# Substitutions in a minibinder against RibT

The target is the RibT protein from Lactobacillaceae.

Target sequence: MLLKYRTDYEKVAMGLLSFVPTLKKIDRLQAELQWYQESDQRQLLLWKDLNQDFSGIVGVEFRPGFVIVELIALTPAVRDTNQTTTILDELADMYPDDKLMGTLATTKVIAKWERAHDGK

Starting binder sequence: SNYALTKKRRAALEIFLEQAQKVLSEEDSKTLVKLIKKIAKALKKENEKGFYESIKELREFVIKVAKKSEYEDEILVHLDIFIWFLKNVN

The predicted pose of the binder on its target:
């Protein structure tokens, strides 16, 4: 289940973001978190798995007609392919009027997910 | 199909340009800007022939420069998705 970021979740969000290779340093983590807070066109979303554990994080940016998936990270415990598909299904349901699009870093994950949905 | 320069098509053009410029040389980025502007101009004029010709030129250029990049596969995947959105915009 996707939940919008709240300041109460800051430590959990930083822990999840640290699984993104470019964000392992504390100053990079703090800058990334601030970047999402600087605009209402950016959103961090935390993901609760079936065990009610926070095990994923998704960062998005909104553009006309698109939700850009800036990052998606899972904990090592749930880093199986099916959880990424579940998260992207939930994200698409949350923003049904927009199309998901990747960055260069996320485009392969999004393309694989999109093929399963045949251009939906 | 409609060939107008809609907000969605403008966003798609901007997103692709932004992503590709992260990994292109300054010289190749300048060429990319020219090719993106050519597509936008064709859509602004609702010129179907110009739209398809400018997409063909863009695809050929991006394939060529992607071969020089360690991100070749990512660039080509993003290109295919971008072109699909341009052709099938609501």
């Amino acid at each position: 289940m996707l939940l919008k970021y709240r300041t109460d979740y800051e430590k959990v969000a930083m822990g999840l973001l640290s699984f993104v290779p470019t964000l392992k340093k504390i100053d990079r983590l703090q800058a990334e978190l601030q970047w999402y807070q600087e605009s209402d066109q950016r959103q961090l979303l935390l993901w609760k798995d079936l065990n009610q554990d926070f095990s994923g994080i998704v960062g998005v940016e909104f553009r006309p007609g698109f939700v850009i998936v800036e990052l998606i990270a899972l904990t090592p415990a749930v880093r199986d392919t099916n959880q990424t598909t579940t998260i992207l299904d939930e994200l698409a349901d949350m923003y049904p009027d927009d199309k998901l699009m990747g960055t260069l870093a996320t485009t392969k994950v999004i393309a694989k997910w999109e093929r399963a949905h045949d251009g939906k | 199909s409609n060939y107008a320069l809609t907000k969605k098509r403008r966003a798609a053009l901007e997103i692709f340009l932004e992503q590709a410029q992260k990994v292109l040389s300054e010289e190749d980025s300048k060429t990319l800007v020219k090719l993106i502007k050519k597509i936008a101009k064709a859509l602004k004029k609702e010129n179907e022939k110009g739209f398809y010709e400018s997409i063909k030129e863009l695809r050929e250029f991006v394939i060529k420069v992607a071969k020089k990049s360690e991100y070749e596969d990512e660039i080509l995947v993003h290109l295919d998705i971008f072109i699909w959105f341009l052709k099938n915009v609501n």

Every structure and every effect on binding described here comes from computation, not from experiment.

1. The first candidate carries H78T, in the binder's helix 4, and predicted binding is weaker. His78 hydrogen-bonds to the backbone of target Gly102 and rests against Thr103, Leu104 and Thr107. Threonine offers only a hydrogen bond to Thr107, so this short, branched side chain probably fills the site too poorly. The starting design is kept.

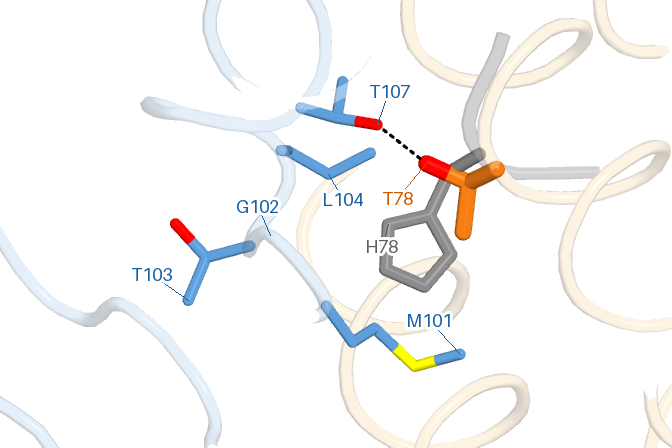
H78T beside target Gly102, Thr103, Leu104 and Thr107, with the old side chain in gray, the new one in orange and target residues in blue. Each close-up shows one of several predicted models, with close polar atoms joined by dashes; the discussion ignores those that don't recur across predictions.

2. F85L, farther along helix 4, leaves predicted affinity about the same. Leucine touches target Phe66, Lys99 and Met101 just as phenylalanine does, which suggests that this packing does not require an aromatic ring. The substitution is not carried forward.

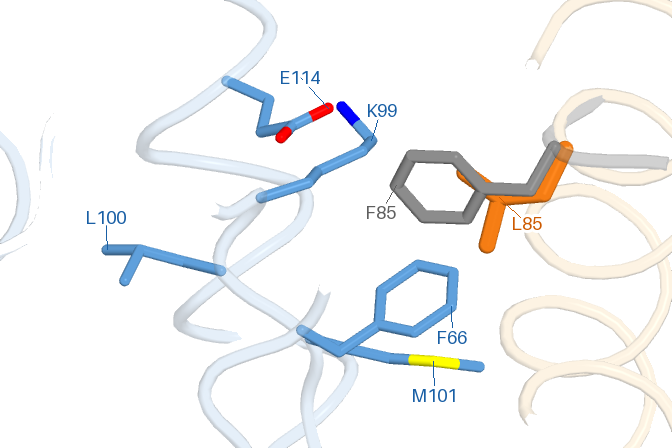
F85L with target Phe66, Lys99 and Met101.

3. In helix 1, K8R makes little difference to predicted binding. Lysine lies against Gly65 in a target loop, whereas arginine lies against the adjacent Phe66. One long, positive side chain apparently serves as well as the other, and Lys8 stays.

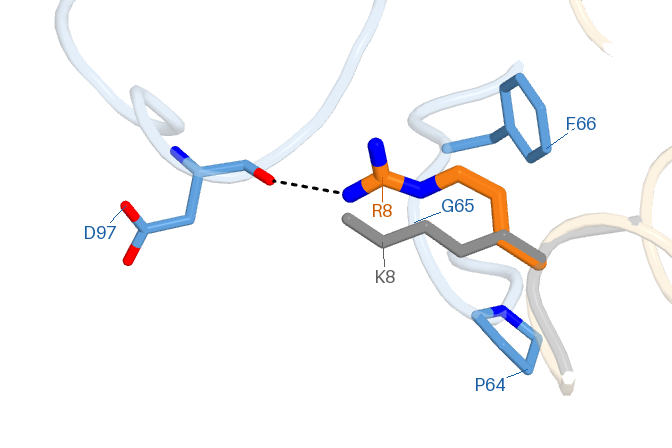
K8R near target Pro64, Gly65 and Phe66.

4. E18Q, also in helix 1, is predicted to weaken binding. Glu18 forms a salt bridge with Arg63 on a target strand. Glutamine has nearly the same shape and still hydrogen-bonds to that arginine, but it is neutral, so the missing charge is the likely cost. Glu18 is retained.

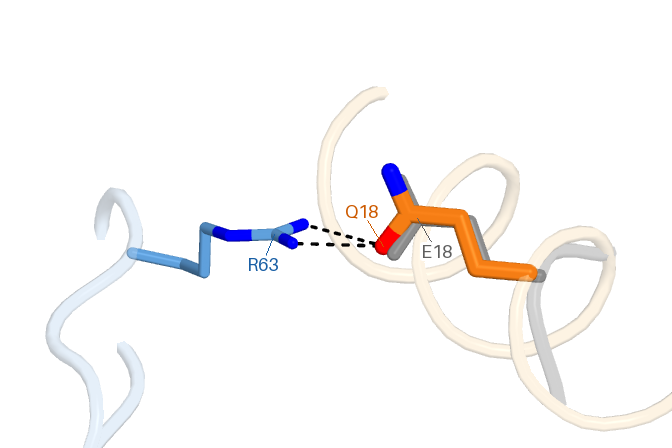
E18Q and target Arg63.

5. W84K, in helix 4, brings a large predicted gain. Tryptophan has no steady contact with the target, and lysine only grazes target Asp118. Elsewhere, binder Ile81 picks up target Met101 while binder Ile15 and Phe85 lose it. These contacts do not explain so large an effect, although a positive charge may suit the acidic neighbor better than a bulky, unpartnered ring. This candidate becomes the best design so far.

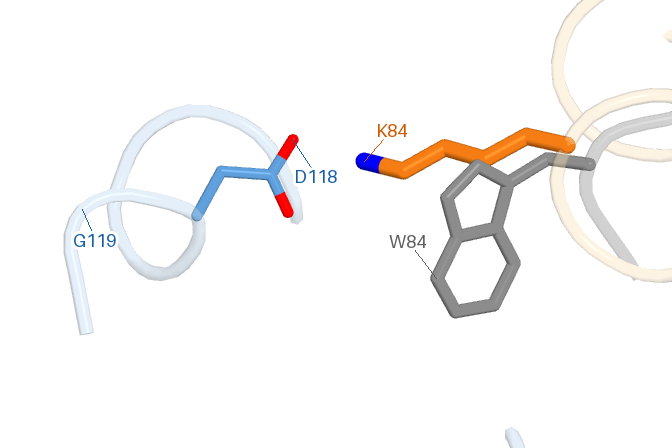
W84K with target Asp118 and Gly119.

6. F85L returns, now alongside Lys84, and predicted binding is essentially unchanged. Leucine keeps the contacts with target Phe66 and Lys99 and adds Met101, which binder Ile15 regains and Ile81 gives up. The nonpolar packing seems to be rearranged without net benefit, and the substitution is set aside.

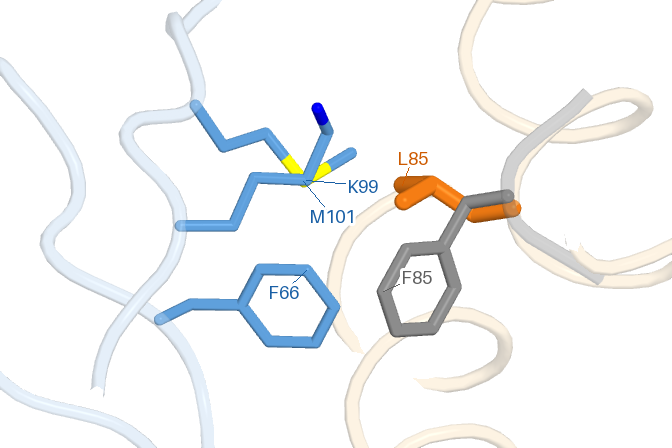
F85L beside target Phe66, Lys99 and Met101.

7. With E74I in helix 4, predicted affinity decreases sharply. Both side chains lie against target Leu104 and Lys108, but only glutamate can form the salt bridge to Lys108. Since the packing survives, the loss probably reflects the missing charge pair with this target helix. The binder keeps Glu74.

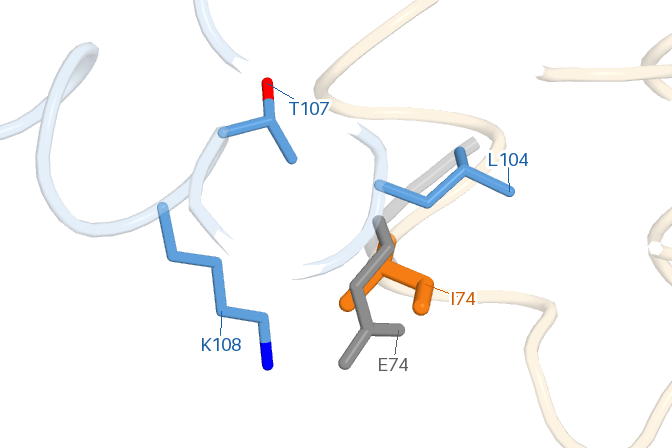
E74I with target Leu104, Thr107 and Lys108.

8. The F85Y candidate is expected to be a stronger binder. Tyrosine sits against target Phe66, Lys99 and Met101, and it adds hydrogen bonds to the Leu100 backbone and to Glu114. Binder Lys84 also gains a salt bridge with that glutamate. The added hydroxyl plausibly engages polar groups at the edge of a nonpolar patch while the ring preserves the packing. The best design so far now carries W84K and F85Y.

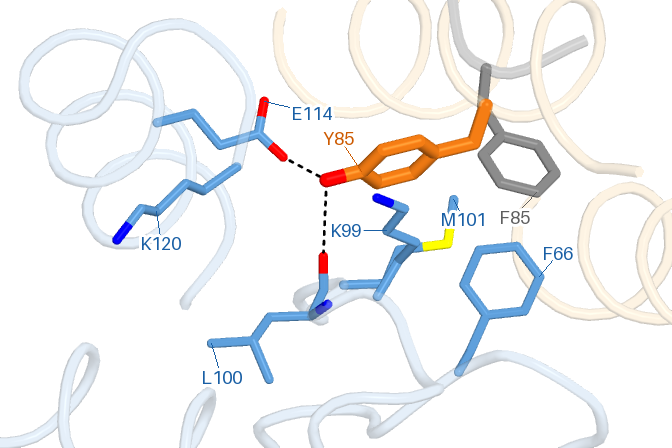
F85Y among target Phe66, Lys99, Leu100, Met101 and Glu114.

9. F82R, in helix 4, produces a large predicted loss. Phe82 makes only glancing contact with target Met101. Arginine meets it more fully, but binder His78 loses Met101, Ile81 loses target Ala111, and Lys84 loses its salt bridge. The phenylalanine may support the binder's own hydrophobic packing, where a charge would be disruptive, and it stays in place.

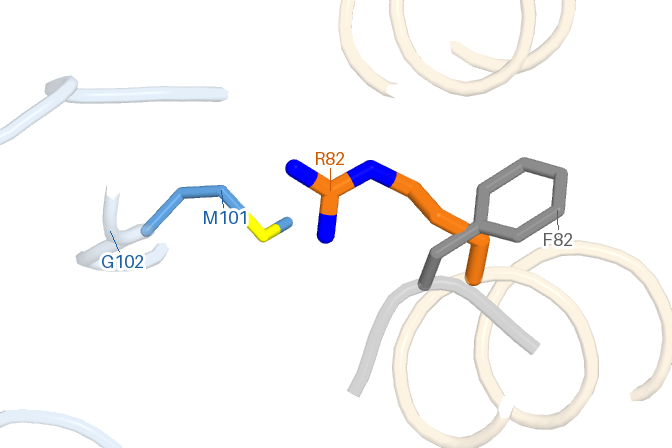
F82R near target Met101 and Gly102.

10. Predicted affinity holds about steady with A12L in helix 1. Alanine touches target Phe66, and leucine extends to Met101 as well. However, binder His78 loses Met101 and Gln19 no longer rests on target Leu104, so the changes may cancel. Ala12 remains.

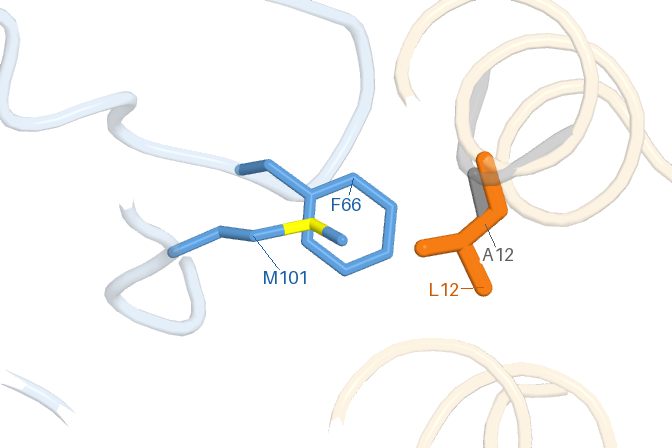
A12L with target Phe66 and Met101.

11. I15L, one helical turn along, has no clear effect on predicted binding. Leucine keeps isoleucine's contacts with the hydrophobic target residues Phe66, Ile68 and Met101, though not with Arg63. Binder His78 also loses its hydrogen bond to target Gly102. Either isomer appears adequate to cover this patch of strands, and Ile15 is kept.

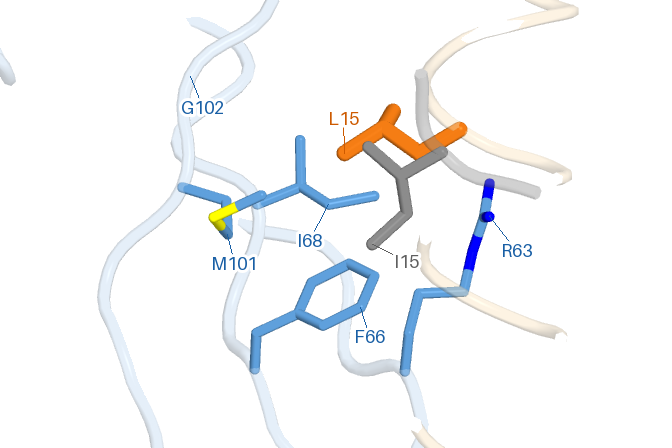
I15L beside target Arg63, Phe66, Ile68 and Met101.

12. Predicted binding is much weaker with Q19T in helix 1. Gln19 lies along target Thr103 and Leu104 and hydrogen-bonds to the Leu104 backbone. Threonine retains only the packing against Leu104, and binder His78 loses its hold on target Gly102 and Thr103. Threonine is polar but probably too short to reach the backbone of this loop, and the candidate is dropped.

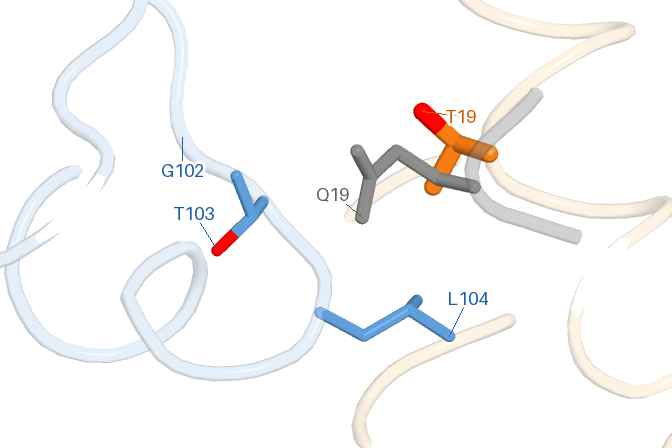
Q19T with target Gly102, Thr103 and Leu104.

13. A12W is predicted to weaken binding greatly. Like leucine at this position, tryptophan reaches target Phe66 and Met101. This time, though, binder Gln19 loses its backbone hydrogen bond as well as its packing at target Leu104, and binder Glu74 also parts from that leucine. The large ring may wedge the binder away from the loop in a way that leucine does not. Alanine is retained.

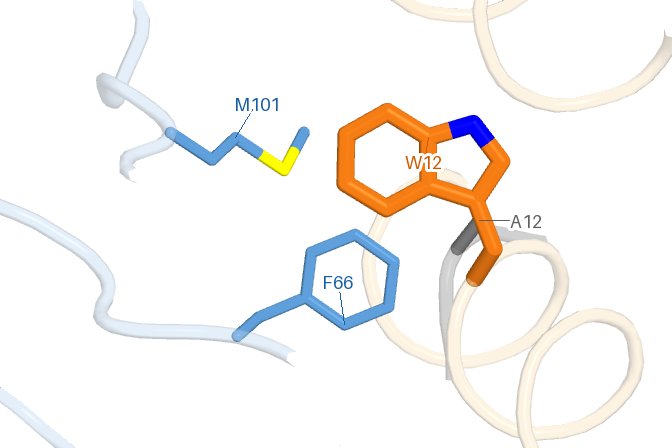
A12W beside target Phe66 and Met101.

14. The E18P candidate is expected to be a weaker binder. Proline makes no lasting target contact, so the salt bridge to Arg63 disappears, as it does with glutamine. Proline also lacks the backbone NH that a helix uses for hydrogen bonding, and a resulting distortion might explain why binder Gln19 and Glu74 no longer rest against target Leu104. The substitution is discarded.

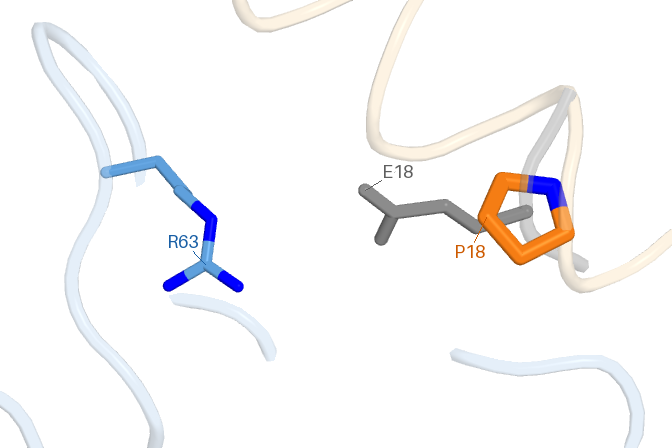
E18P and target Arg63.

15. H78L leaves predicted binding roughly level with the best design so far. Leucine gives up the hydrogen bond to target Gly102 and only brushes Met101, Gly102, Leu104 and Thr107. Binder Lys84 and Tyr85 also lose their links to target Glu114. The contacts do not explain this tolerance. Leucine may fill the space or suit the helix better than threonine, though the two are tried in different backgrounds. His78 stays.

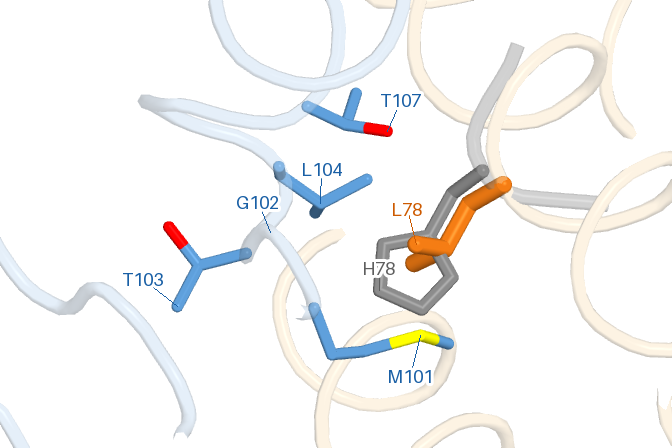
H78L among target Met101, Gly102, Thr103, Leu104 and Thr107.

16. V23M, in helix 1, gives a predicted loss. Valine sits against target Leu104, whereas methionine finds no stable partner on the target. Binder Gln19 also leaves target Thr103 and Leu104, moving its hydrogen bond to the Gly102 backbone. The compact valine probably helps seat this loop better than a long, flexible chain can, and it is kept.

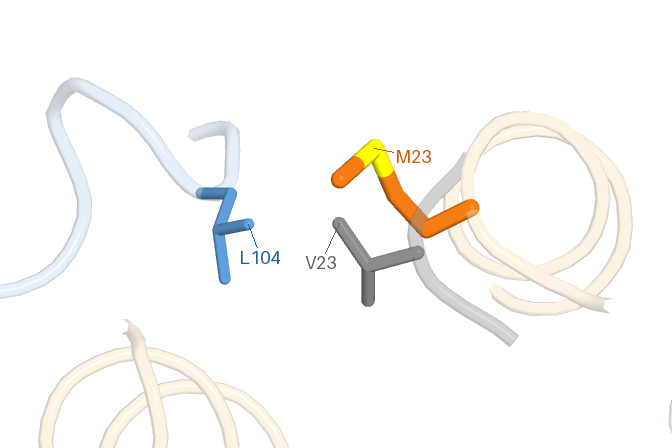
V23M and target Leu104.

17. With K7Y in helix 1, predicted affinity hardly moves. Tyrosine settles against target Pro64, which lysine only skims, but binder Lys8 loses target Gly65, Ile15 loses target Met101, and Lys84 loses its salt bridge. These losses may offset the added peripheral contact, and the substitution is not adopted.

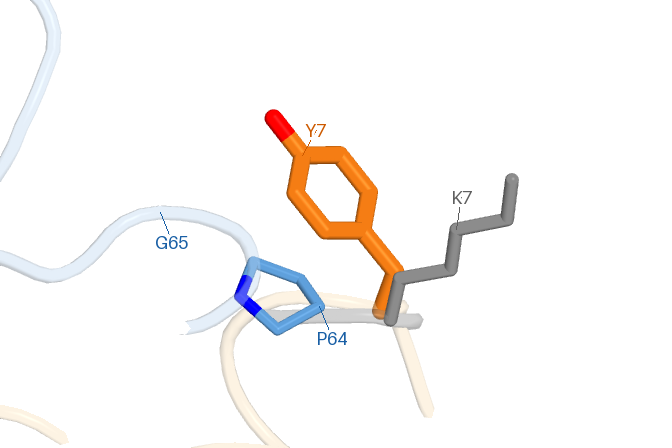
K7Y near target Pro64 and Gly65.

18. Predicted affinity decreases steeply with Q19Y. Tyrosine still lies against target Thr103 and Leu104, but the hydrogen bond to the Leu104 backbone is gone, and binder His78 loses target Thr103 and Thr107. Both a smaller and a larger replacement thus lose the same bond, which suggests that the reach and geometry of glutamine's amide matter. Gln19 remains.

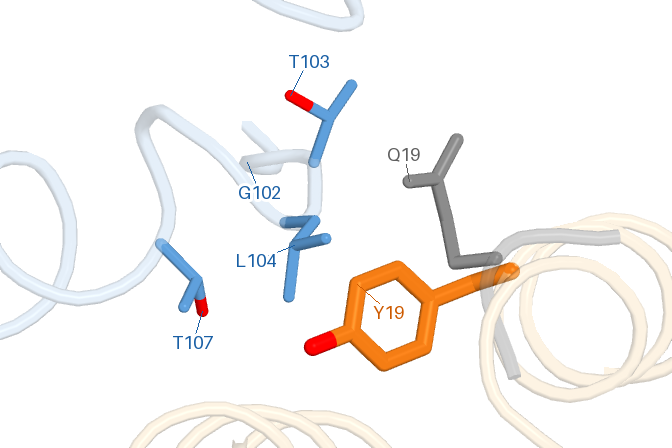
Q19Y with target Thr103, Leu104 and Thr107.

19. Y85N yields neither a clear predicted gain nor a loss. Asparagine keeps contact with target Phe66 and Lys99, gives up Met101, and exchanges tyrosine's hydrogen bonds to Leu100 and Glu114 for a bond to Lys99. A side chain that both packs and hydrogen-bonds may be what counts here, since phenylalanine and leucine can only pack. Tyr85 is retained.

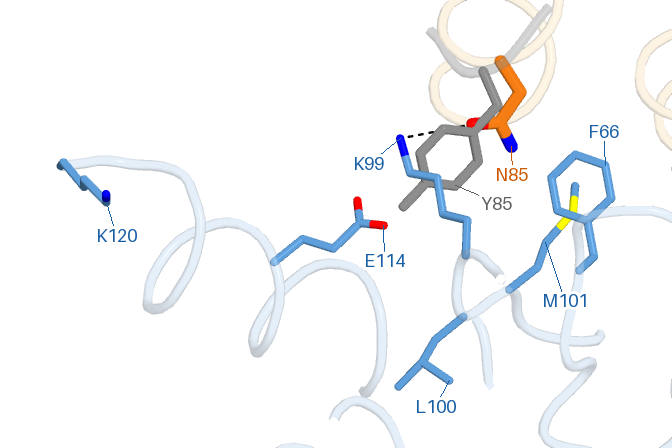
Y85N among target Phe66, Lys99, Leu100, Met101 and Glu114.

The best design overall is candidate 8, which carries W84K and F85Y. Its interface is modelled with confidence, and its predicted binding is much stronger than that of the starting design.

Final binder sequence: SNYALTKKRRAALEIFLEQAQKVLSEEDSKTLVKLIKKIAKALKKENEKGFYESIKELREFVIKVAKKSEYEDEILVHLDIFIKYLKNVN

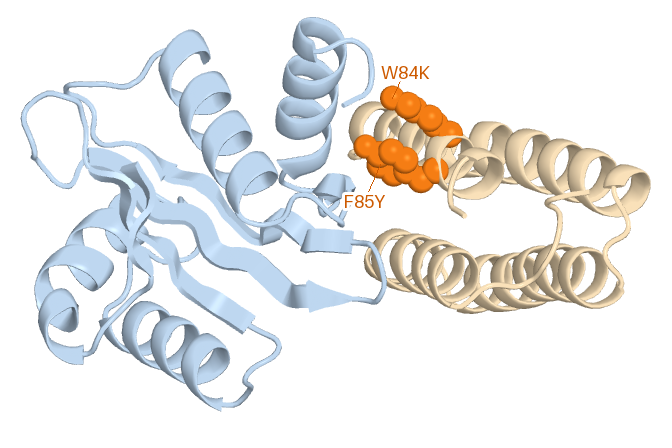
The final complex, with the target in pale blue, the binder in pale orange and the substituted side chains Lys84 and Tyr85 as orange spheres.

Against RibT, the predictions favor a binder whose helices 1 and 4 combine nonpolar packing with well-placed polar groups. Binder Ala11, Ala12 and Ile15 cover the area around target Phe66, with leucine tolerated at 12 or 15, while binder Val77 and Ile81 meet the target helix at Thr107 and Ala111. The target loop at Thr103 and Leu104 appears especially selective, favoring glutamine at binder position 19 to bond to its backbone and a compact valine at 23. Nearby, position 78 accepts histidine or leucine.

The predictions also favor complementary charges: binder Glu18 opposite target Arg63, and binder Glu74, accompanied by Asp73, opposite target Lys108. Lysine at 84 gives the largest predicted gain, although its salt bridge to target Glu114 appears only later and can be lost without a clear penalty. Position 85 does best with a side chain that packs and hydrogen-bonds, as tyrosine and asparagine do.

The substitutions to avoid, by these predictions, are those that remove the charge at 18 or 74, replace Gln19, or put tryptophan at 12, methionine at 23, threonine at 78 or arginine at 82. Extra contact at one position brings no predicted benefit at 7, 12 or 82, where it comes with contacts lost elsewhere in the interface.